The target was a BrnT family toxin.

Target sequence: MPVLSLFGLIFEWHDDKFELVHKKRGITLDEVASVFFDSNSLEKEDFGAYSEQRTLIIGMSNQARLLVVVWTQRDETYRIITAFFPTKHQEREYAHARH

Starting antibody Fv (heavy chain H: and light chain L:, each numbered sequentially; target residues carry no prefix): VH: QVQLVQSGAEVKKPGASVKVSCKAFGYTFLDYQIHWVRQAPGQGLEWVGWIDPDNGDTRYAQKFQGRVTMTRDTSISTAYMELSRLRSDDTAVYYCARILLPSPNQKNSWGQGTMVTVSS VL: DIQMTQSPSSVSASVGDRVTIACQASQYILGLYNWYQQRPGKAPQLLIYKLKNLHSGVPSRFSGSGSGTDFTLTINSLQPEDFATYYCQQFSPEGATFGGGTKLEIK

Folding the sequences together gives this model.
Amino acid sequence: MPVLSLFGLIFEWHDDKFELVHKKRGITLDEVASVFFDSNSLEKEDFGAYSEQRTLIIGMSNQARLLVVVWTQRDETYRIITAFFPTKHQEREYAHARH
Amino acid sequence: QVQLVQSGAEVKKPGASVKVSCKAFGYTFLDYQIHWVRQAPGQGLEWVGWIDPDNGDTRYAQKFQGRVTMTRDTSISTAYMELSRLRSDDTAVYYCARILLPSPNQKNSWGQGTMVTVSS
Amino acid sequence: DIQMTQSPSSVSASVGDRVTIACQASQYILGLYNWYQQRPGKAPQLLIYKLKNLHSGVPSRFSGSGSGTDFTLTINSLQPEDFATYYCQQFSPEGATFGGGTKLEIK
Repeated sequence: MPVLSLFGLIFEWHDDKFELVHKKRGITLDEVASVFFDSNSLEKEDFGAYSEQRTLIIGMSNQARLLVVVWTQRDETYRIITAFFPTKHQEREYAHARH
Repeated sequence: QVQLVQSGAEVKKPGASVKVSCKAFGYTFLDYQIHWVRQAPGQGLEWVGWIDPDNGDTRYAQKFQGRVTMTRDTSISTAYMELSRLRSDDTAVYYCARILLPSPNQKNSWGQGTMVTVSS
Repeated sequence: DIQMTQSPSSVSASVGDRVTIACQASQYILGLYNWYQQRPGKAPQLLIYKLKNLHSGVPSRFSGSGSGTDFTLTINSLQPEDFATYYCQQFSPEGATFGGGTKLEIK
């Protein structure tokens, strides 16, 4: 997997997955990384199998829009699995968590 | 185990410059920013700036812009902070730190500090 | 640069008291808003990250809250080990800024 040092942090991703994210959704890795700097972000555990724990983060990007980022932490590295725009339900979850 | 080891105390006269070193151990030096933070005796923490060791990019607090230069030598995993045109109010302990994106178990690492005394 | 205005600069309190420390950012920007504790002669230690999340090992008597540019640190039922200096901090890709600090002293 490629490794990117961004904002003093290490991110890794799957190239073909992130090409899909970029081409179909207009979301860059730089914007994905910026979500991790939202103090109001909402983190949830993904209910996947025990083989790998995944975290879902709903947060504001440096483009002033909400993203949903699915990721897992390996040691001190942030493995980005995918990113997409929130559903209306997820938008309301984010707004409610701030209150 | 992550460790940051700084150079020893310095005594300087007003108008001089000082260069503090910070040698990194126990992690991949290029992968993380090194931050510099100072603390005058009896006073609060003051962020000076950061350097990205991978490409040498820097960002300085506006107060220090024009007087501070941060560099690194990647061959010896060492970061440097040079402060010029020293004044008596630059007397402080200067820390280097590796600051991580916070999580429940990740911890920042701080150097032991370098006392810089500026006196006539 | 963002400025972090912290108040009060010092507070004198007794064991068992509730203490609240305030911090205000000069403008809202995307970033992590954290609290640090520094005991005399020691490096600062992360206490609260992302406004309200306790760092590992931090007792539940500490809490953080905030919205917009205003946020607070509250210590419920102050203990002898809590007498230290507390700093708010904003951390972003652009850099970090600390508040001026609040020295918590025993009355």

All structures and outcomes described here were computed from a structural model, and none was measured.

## Trial 1

The first variant, L:S92W+L:P93R, scored far below the starting design. In CDR-L3, L:P93 had rested against the target's F7 and F37, while L:S92 only grazed F37. The variant could not be placed reliably on the target. Putting a charged arginine against two phenyl rings, or crowding them with tryptophan, may have spoiled the fit.

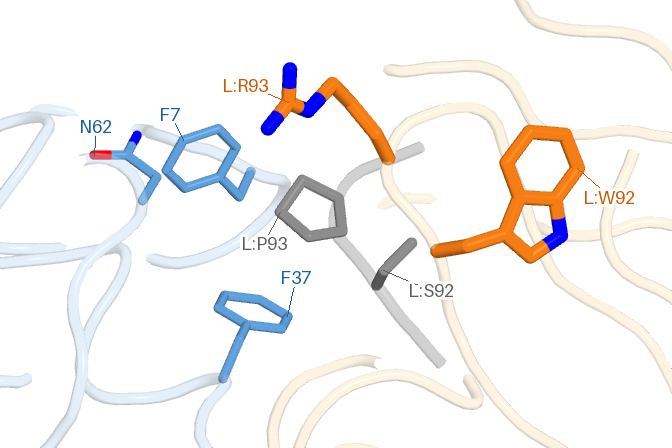
L:S92W+L:P93R near F7, F37 and N62, with old side chains in gray, new ones in orange and target residues in blue. Dashes in these pictures mark polar contacts in a single prediction; the text counts only contacts that most of the models share.

## Trial 2

H:Y32F+H:Q33Y was favored by the calculation and became the running best. In CDR-H1, H:F32 still lay against I10 but, lacking a hydroxyl, gave up the hydrogen bond to E76. H:Y33 covered F7 and G8, as glutamine had. Its broad ring plausibly suited this nonpolar patch better, although the two mutations were not tested separately.

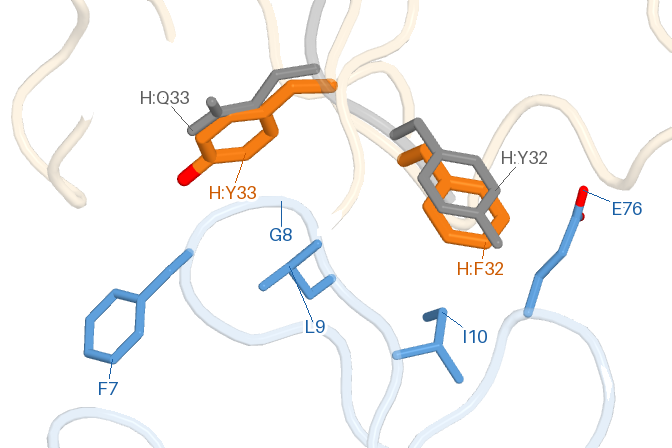
H:Y32F+H:Q33Y beside target residues F7, G8, L9, I10 and E76.

## Trial 3

With H:L101V+L:L30V, predicted binding was weaker than for the running best. H:L101 in CDR-H3 had nestled among L9, F36, F37 and Y78, and L:L30 in CDR-L1 had contacted S34, F37, D38 and N62. No dependable complex emerged for the variant. Valine is shorter than leucine and branches closer to the backbone, so it probably underfilled one or both sites.

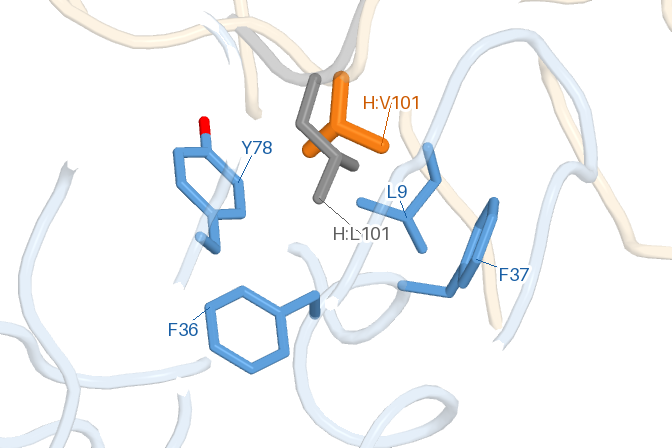
H:L101V among target residues L9, F36, F37 and Y78.

## Trial 4

The predicted effect of H:L100P+L:L51I was negative, and the pair was dropped. In CDR-L2, L:I51 touched S39 just as leucine had. In CDR-H3, H:L100 had brushed L9, E76 and Y78, whereas proline made no lasting contact. The neighboring H:L101 lost its packing and backbone hydrogen bond with Y78, while H:N105 reached Q73 and H:K107 engaged D75 and E76. The loop apparently shifted, but the cost could not be assigned to either mutation.

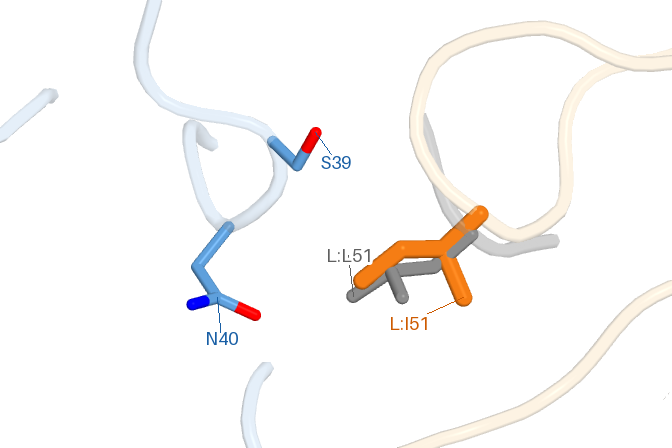
L:L51I next to target residues S39 and N40.

## Trial 5

H:N108Q+L:L51F scored far above the running best and replaced it. Neither H:N108 nor H:Q108, in CDR-H3, made a persistent target contact. L:F51, however, extended the leucine's contact with S39 to include N40. Hydrogen bonds to N40 also appeared from L:Y28 and the backbone of framework residue L:S67, and H:Q106 met Q73. These changes suggested that the phenyl ring helped seat the light chain around N40, though an indirect contribution from H:N108Q remained possible.

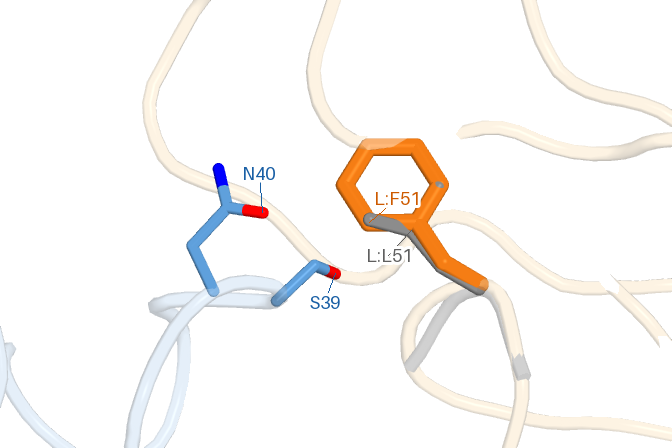
L:L51F next to target residues S39 and N40.

## Trial 6

L:G31S+L:F51A was strongly disfavored by the calculation. In CDR-L1, L:S31 preserved the glycine's backbone hydrogen bonds to F37 and S39, and L:L30 gained a contact with S61. L:A51, in contrast, scarcely reached S39, and N40 lost the ring along with its bonds to L:Y28 and L:S67. The contacts pointed toward the missing ring, without excluding a cost from serine.

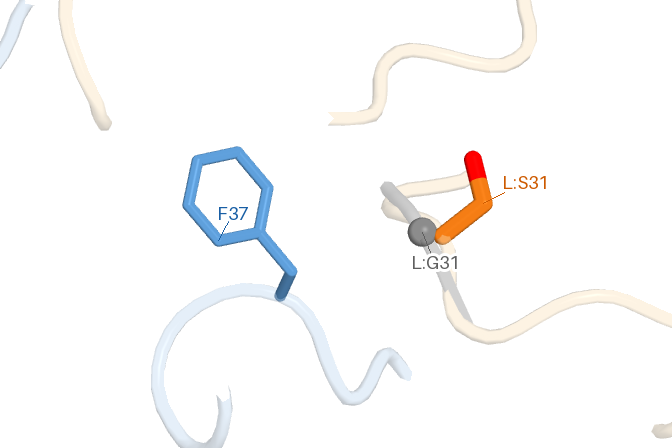
L:G31S beside target residue F37.

## Trial 7

Predicted binding for L:K50G+L:F91W was much weaker. L:K50 in CDR-L2 had lain along S39, donated a hydrogen bond to S41 and formed a salt bridge with E43. Glycine kept only a glancing contact with S39. The L:S67 bond to N40 also disappeared, although L:K52 found the S39 backbone. Because L:W91 in CDR-L3 still met F37, removal of the lysine seemed the likelier cause.

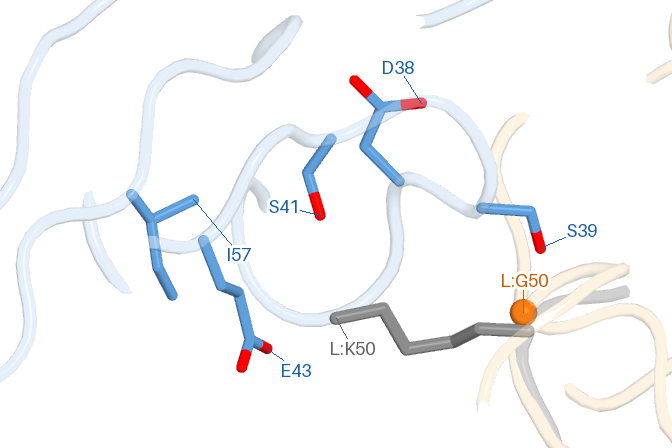
L:K50G with target residues D38, S39, S41, E43 and I57.

## Trial 8

H:R98P+L:G31F had a large negative predicted effect. H:R98, at the base of CDR-H3, had formed a salt bridge with E76, and L:G31 had brought its backbone close to F37 and S39. The model found no convincing arrangement for the variant. Proline could not supply the charge, and phenylalanine may have been too bulky for the close approach that glycine allowed.

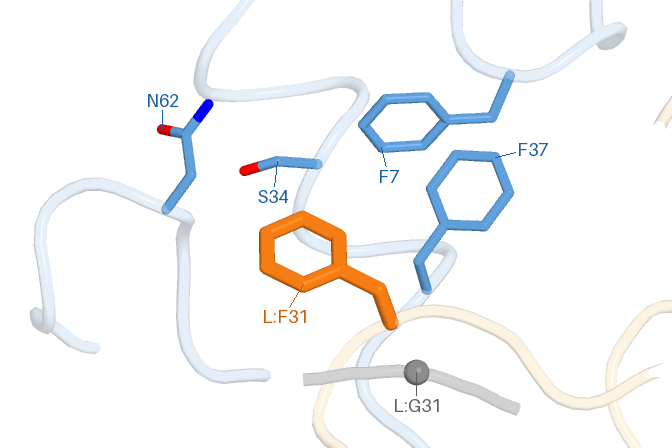
L:G31F near target residues F7, S34, F37 and N62.

## Trial 9

The pair H:Y33L+L:F51Y scored far below the running best. H:L33 retained G8 but lost F7, consistent with a need for a larger, flatter side chain there. L:Y51 stayed on S39 and exchanged packing against N40 for a hydrogen bond to it. Meanwhile, L:S67 lost its bond to N40 and H:Q106 left Q73. Either mutation could have contributed, and the new hydrogen bond evidently did not compensate.

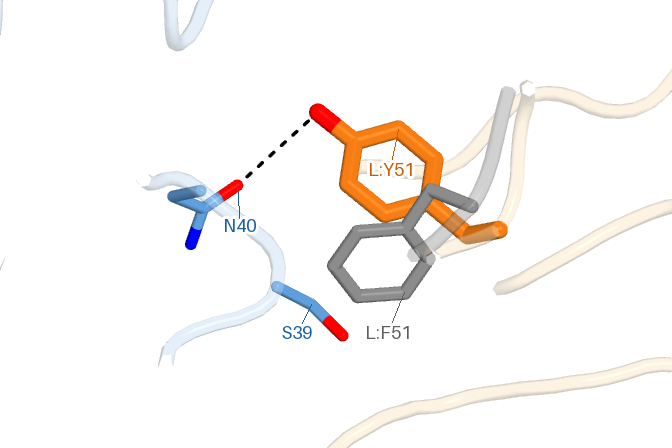
L:F51Y next to target residues S39 and N40.

## Trial 10

The calculation heavily disfavored H:L101I+L:F51S. H:I101 held only L9, losing F36, F37 and Y78, which suggested that side-chain shape mattered even at equal size. The small, polar L:S51 had no stable contact where phenylalanine had covered S39 and N40. L:Y33 also lost its backbone hydrogen bond to S39, and L:K50 its packing there, so both chains gave up part of the interface.

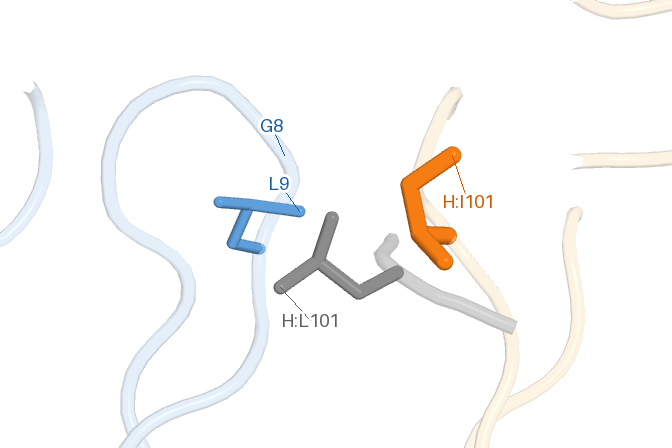
H:L101I near target residues G8 and L9.

## Trial 11

H:Y33F+L:G31Y made predicted binding far weaker. The variant's position on the target was too uncertain for contacts to be assigned. H:F33 retained the kind of ring that had covered F7 and G8, whereas L:Y31 added considerable bulk where the backbone had bonded to F37 and S39. As in trial 8, crowding at this glycine was a reasonable but unproven explanation.

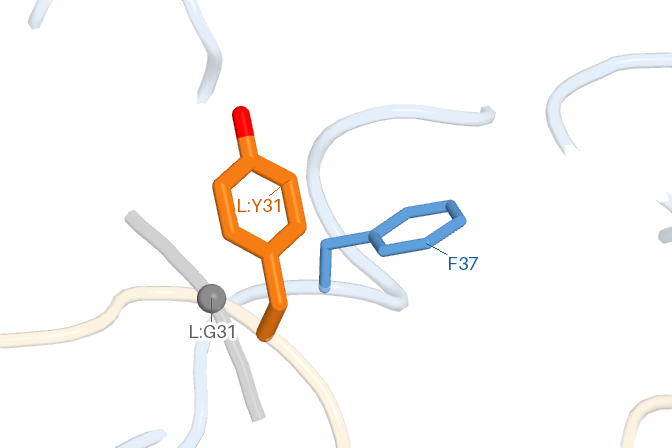
L:G31Y beside target residue F37.

## Trial 12

For H:Y33L+L:Y33H, the predicted effect was strongly negative. The two tyrosines had served different sites: H:Y33 covered F7 and G8, while L:Y33 in CDR-L1 leaned on S39 and made a backbone hydrogen bond to it. Smaller side chains may have supported these sites less well, but the model gave no trustworthy complex in which to check.

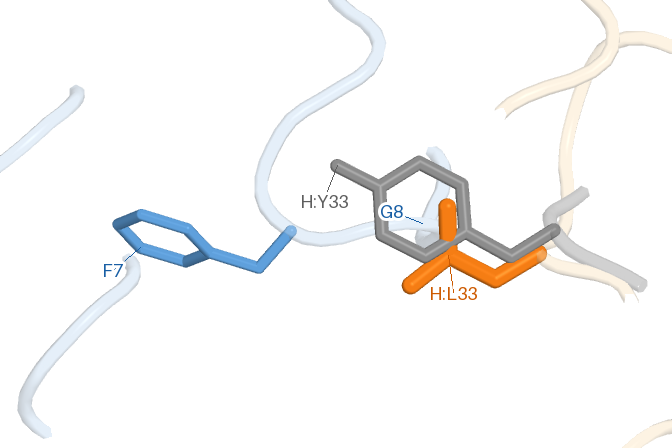
H:Y33L beside target residues F7 and G8.

## Trial 13

H:D31Y+H:L100P gave stronger predicted binding, and both mutations were carried forward. H:D31 in CDR-H1 had touched only I10, whereas tyrosine spanned I10, E76 and T77, and H:T28 gained side-chain and backbone hydrogen bonds to E76. H:P100 merely skimmed L9 and Y78, where leucine had packed against L9. The H:R98 salt bridge to E76 was lost, as were the contacts of H:F32 with I10 and H:L101 with F37.

Replacing a negative charge near E76 with a broad ring plausibly outweighed these losses. H:L100P had also appeared in the disfavored pair of trial 4, so its own effect remained unclear.

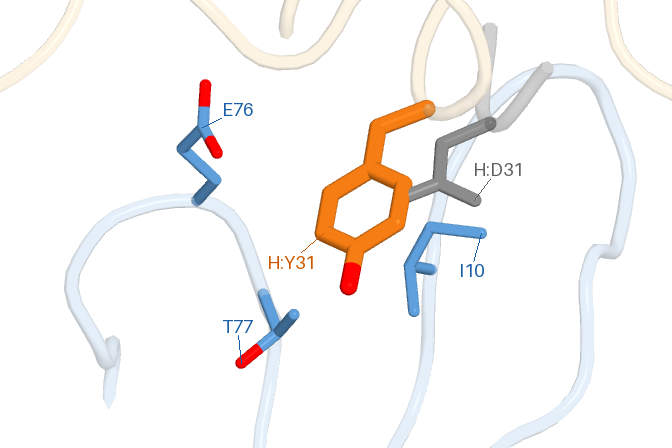
H:D31Y with target residues I10, E76 and T77.

## Trial 14

H:S103D+L:F51L scored far below the new running best. In CDR-H3, H:S103 had hydrogen-bonded to Q73, but aspartate made only faint contact with Q73 and Y78. Restoring L:L51 kept S39 while losing N40 and its bonds to L:Y28 and L:S67, reversing the light-chain gains of trial 5. H:L101 regained F37, but that apparently could not offset the losses.

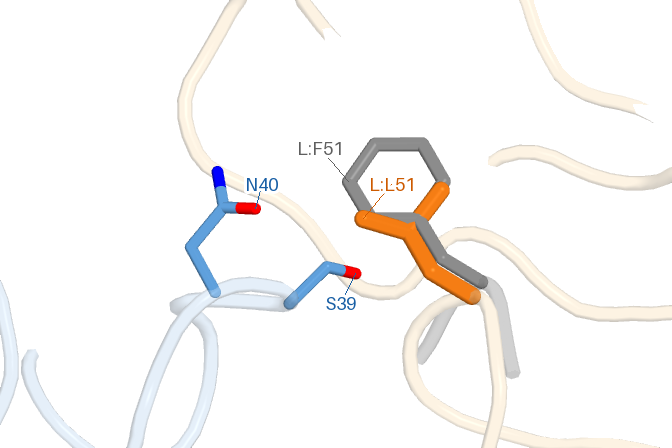
L:F51L next to target residues S39 and N40.

## Trial 15

The combination H:Y33L+L:L30I was sharply disfavored by the calculation. As in trial 9, H:L33 reached G8 but not F7. L:I30 kept F37 and D38 while trading S34 and N62 for M60. Every variant containing H:Y33L had fared poorly, which supported a role for the aromatic ring, although each had carried a second mutation.

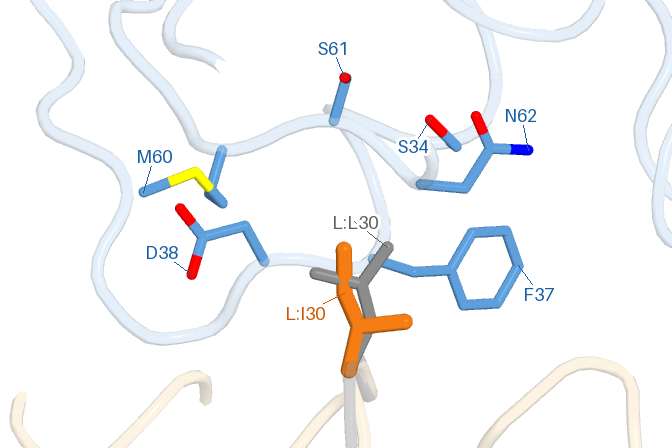
L:L30I among target residues S34, F37, D38, M60, S61 and N62.

## Trial 16

With H:L101V+L:F51A, predicted binding was much weaker. H:V101 sustained none of the leucine's contacts with L9, F36 and Y78, and L:A51 left N40 and hardly touched S39. H:T28 and H:Y31 also disengaged from E76. The H:R98 salt bridge and the H:F32 contact with I10 returned, and H:P102 met L9, but these seemed poor substitutes for two well-fitted hydrophobic side chains.

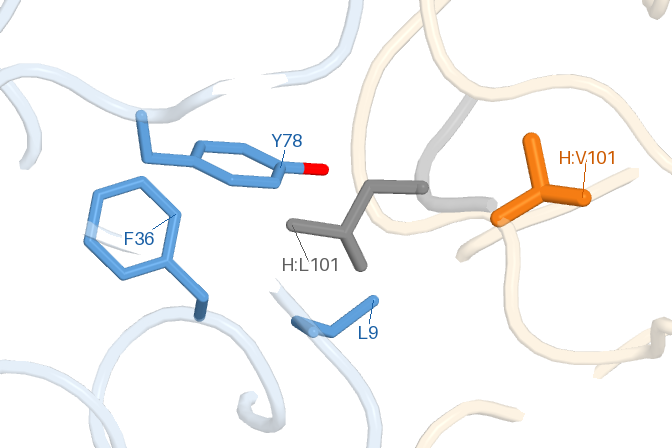
H:L101V among target residues L9, F36 and Y78.

## The final design

The overall best was the design from trial 13, which carried H:D31Y+H:Y32F+H:Q33Y+H:L100P+H:N108Q+L:L51F. It scored far above the start, and its interface was predicted with confidence.

Final sequence: VH: QVQLVQSGAEVKKPGASVKVSCKAFGYTFLYFYIHWVRQAPGQGLEWVGWIDPDNGDTRYAQKFQGRVTMTRDTSISTAYMELSRLRSDDTAVYYCARIPLPSPNQKQSWGQGTMVTVSS VL: DIQMTQSPSSVSASVGDRVTIACQASQYILGLYNWYQQRPGKAPQLLIYKFKNLHSGVPSRFSGSGSGTDFTLTINSLQPEDFATYYCQQFSPEGATFGGGTKLEIK

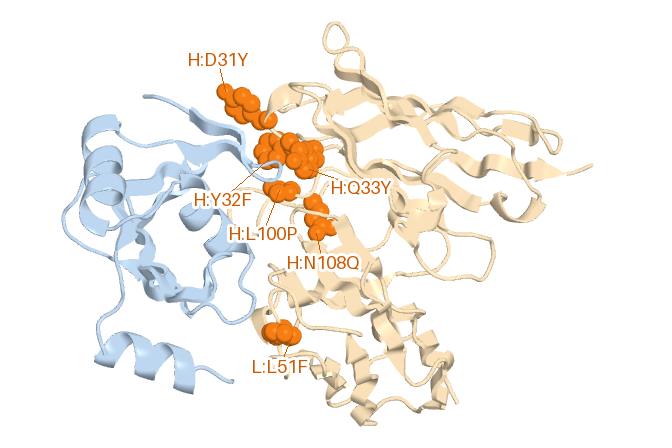
The final complex, with the target in pale blue, the binder in pale orange and side chains that differ from the start as orange spheres.

## What the predictions favored

On the heavy chain, the predictions favored aromatic side chains in CDR-H1, with H:Y33 over F7 and G8, and H:Y31 across I10, E76 and T77. Leucine at H:101 fitted the hydrophobic site formed by L9, F36 and Y78. Small hydroxyl-bearing residues added hydrogen bonds, H:T28 to E76 and H:S103 to Q73.

On the light chain, they favored nonpolar residues around F37, namely L:L30, L:L32, L:F91 and L:P93. Glycine at L:31 bonded through its backbone to F37 and S39, with L:Y33 also holding S39. The positive L:K50 served S41 and E43, and the phenyl ring of L:F51 covered S39 and N40, flanked by hydrogen bonds from L:Y28 and L:S67.

The predictions argued against valine or isoleucine at H:101 and L:30, leucine at H:33, added bulk at L:31, and replacement of L:K50, L:F51 or L:P93. Because mutations always came in pairs, each of these preferences remained an inference from the computed contacts and outcomes.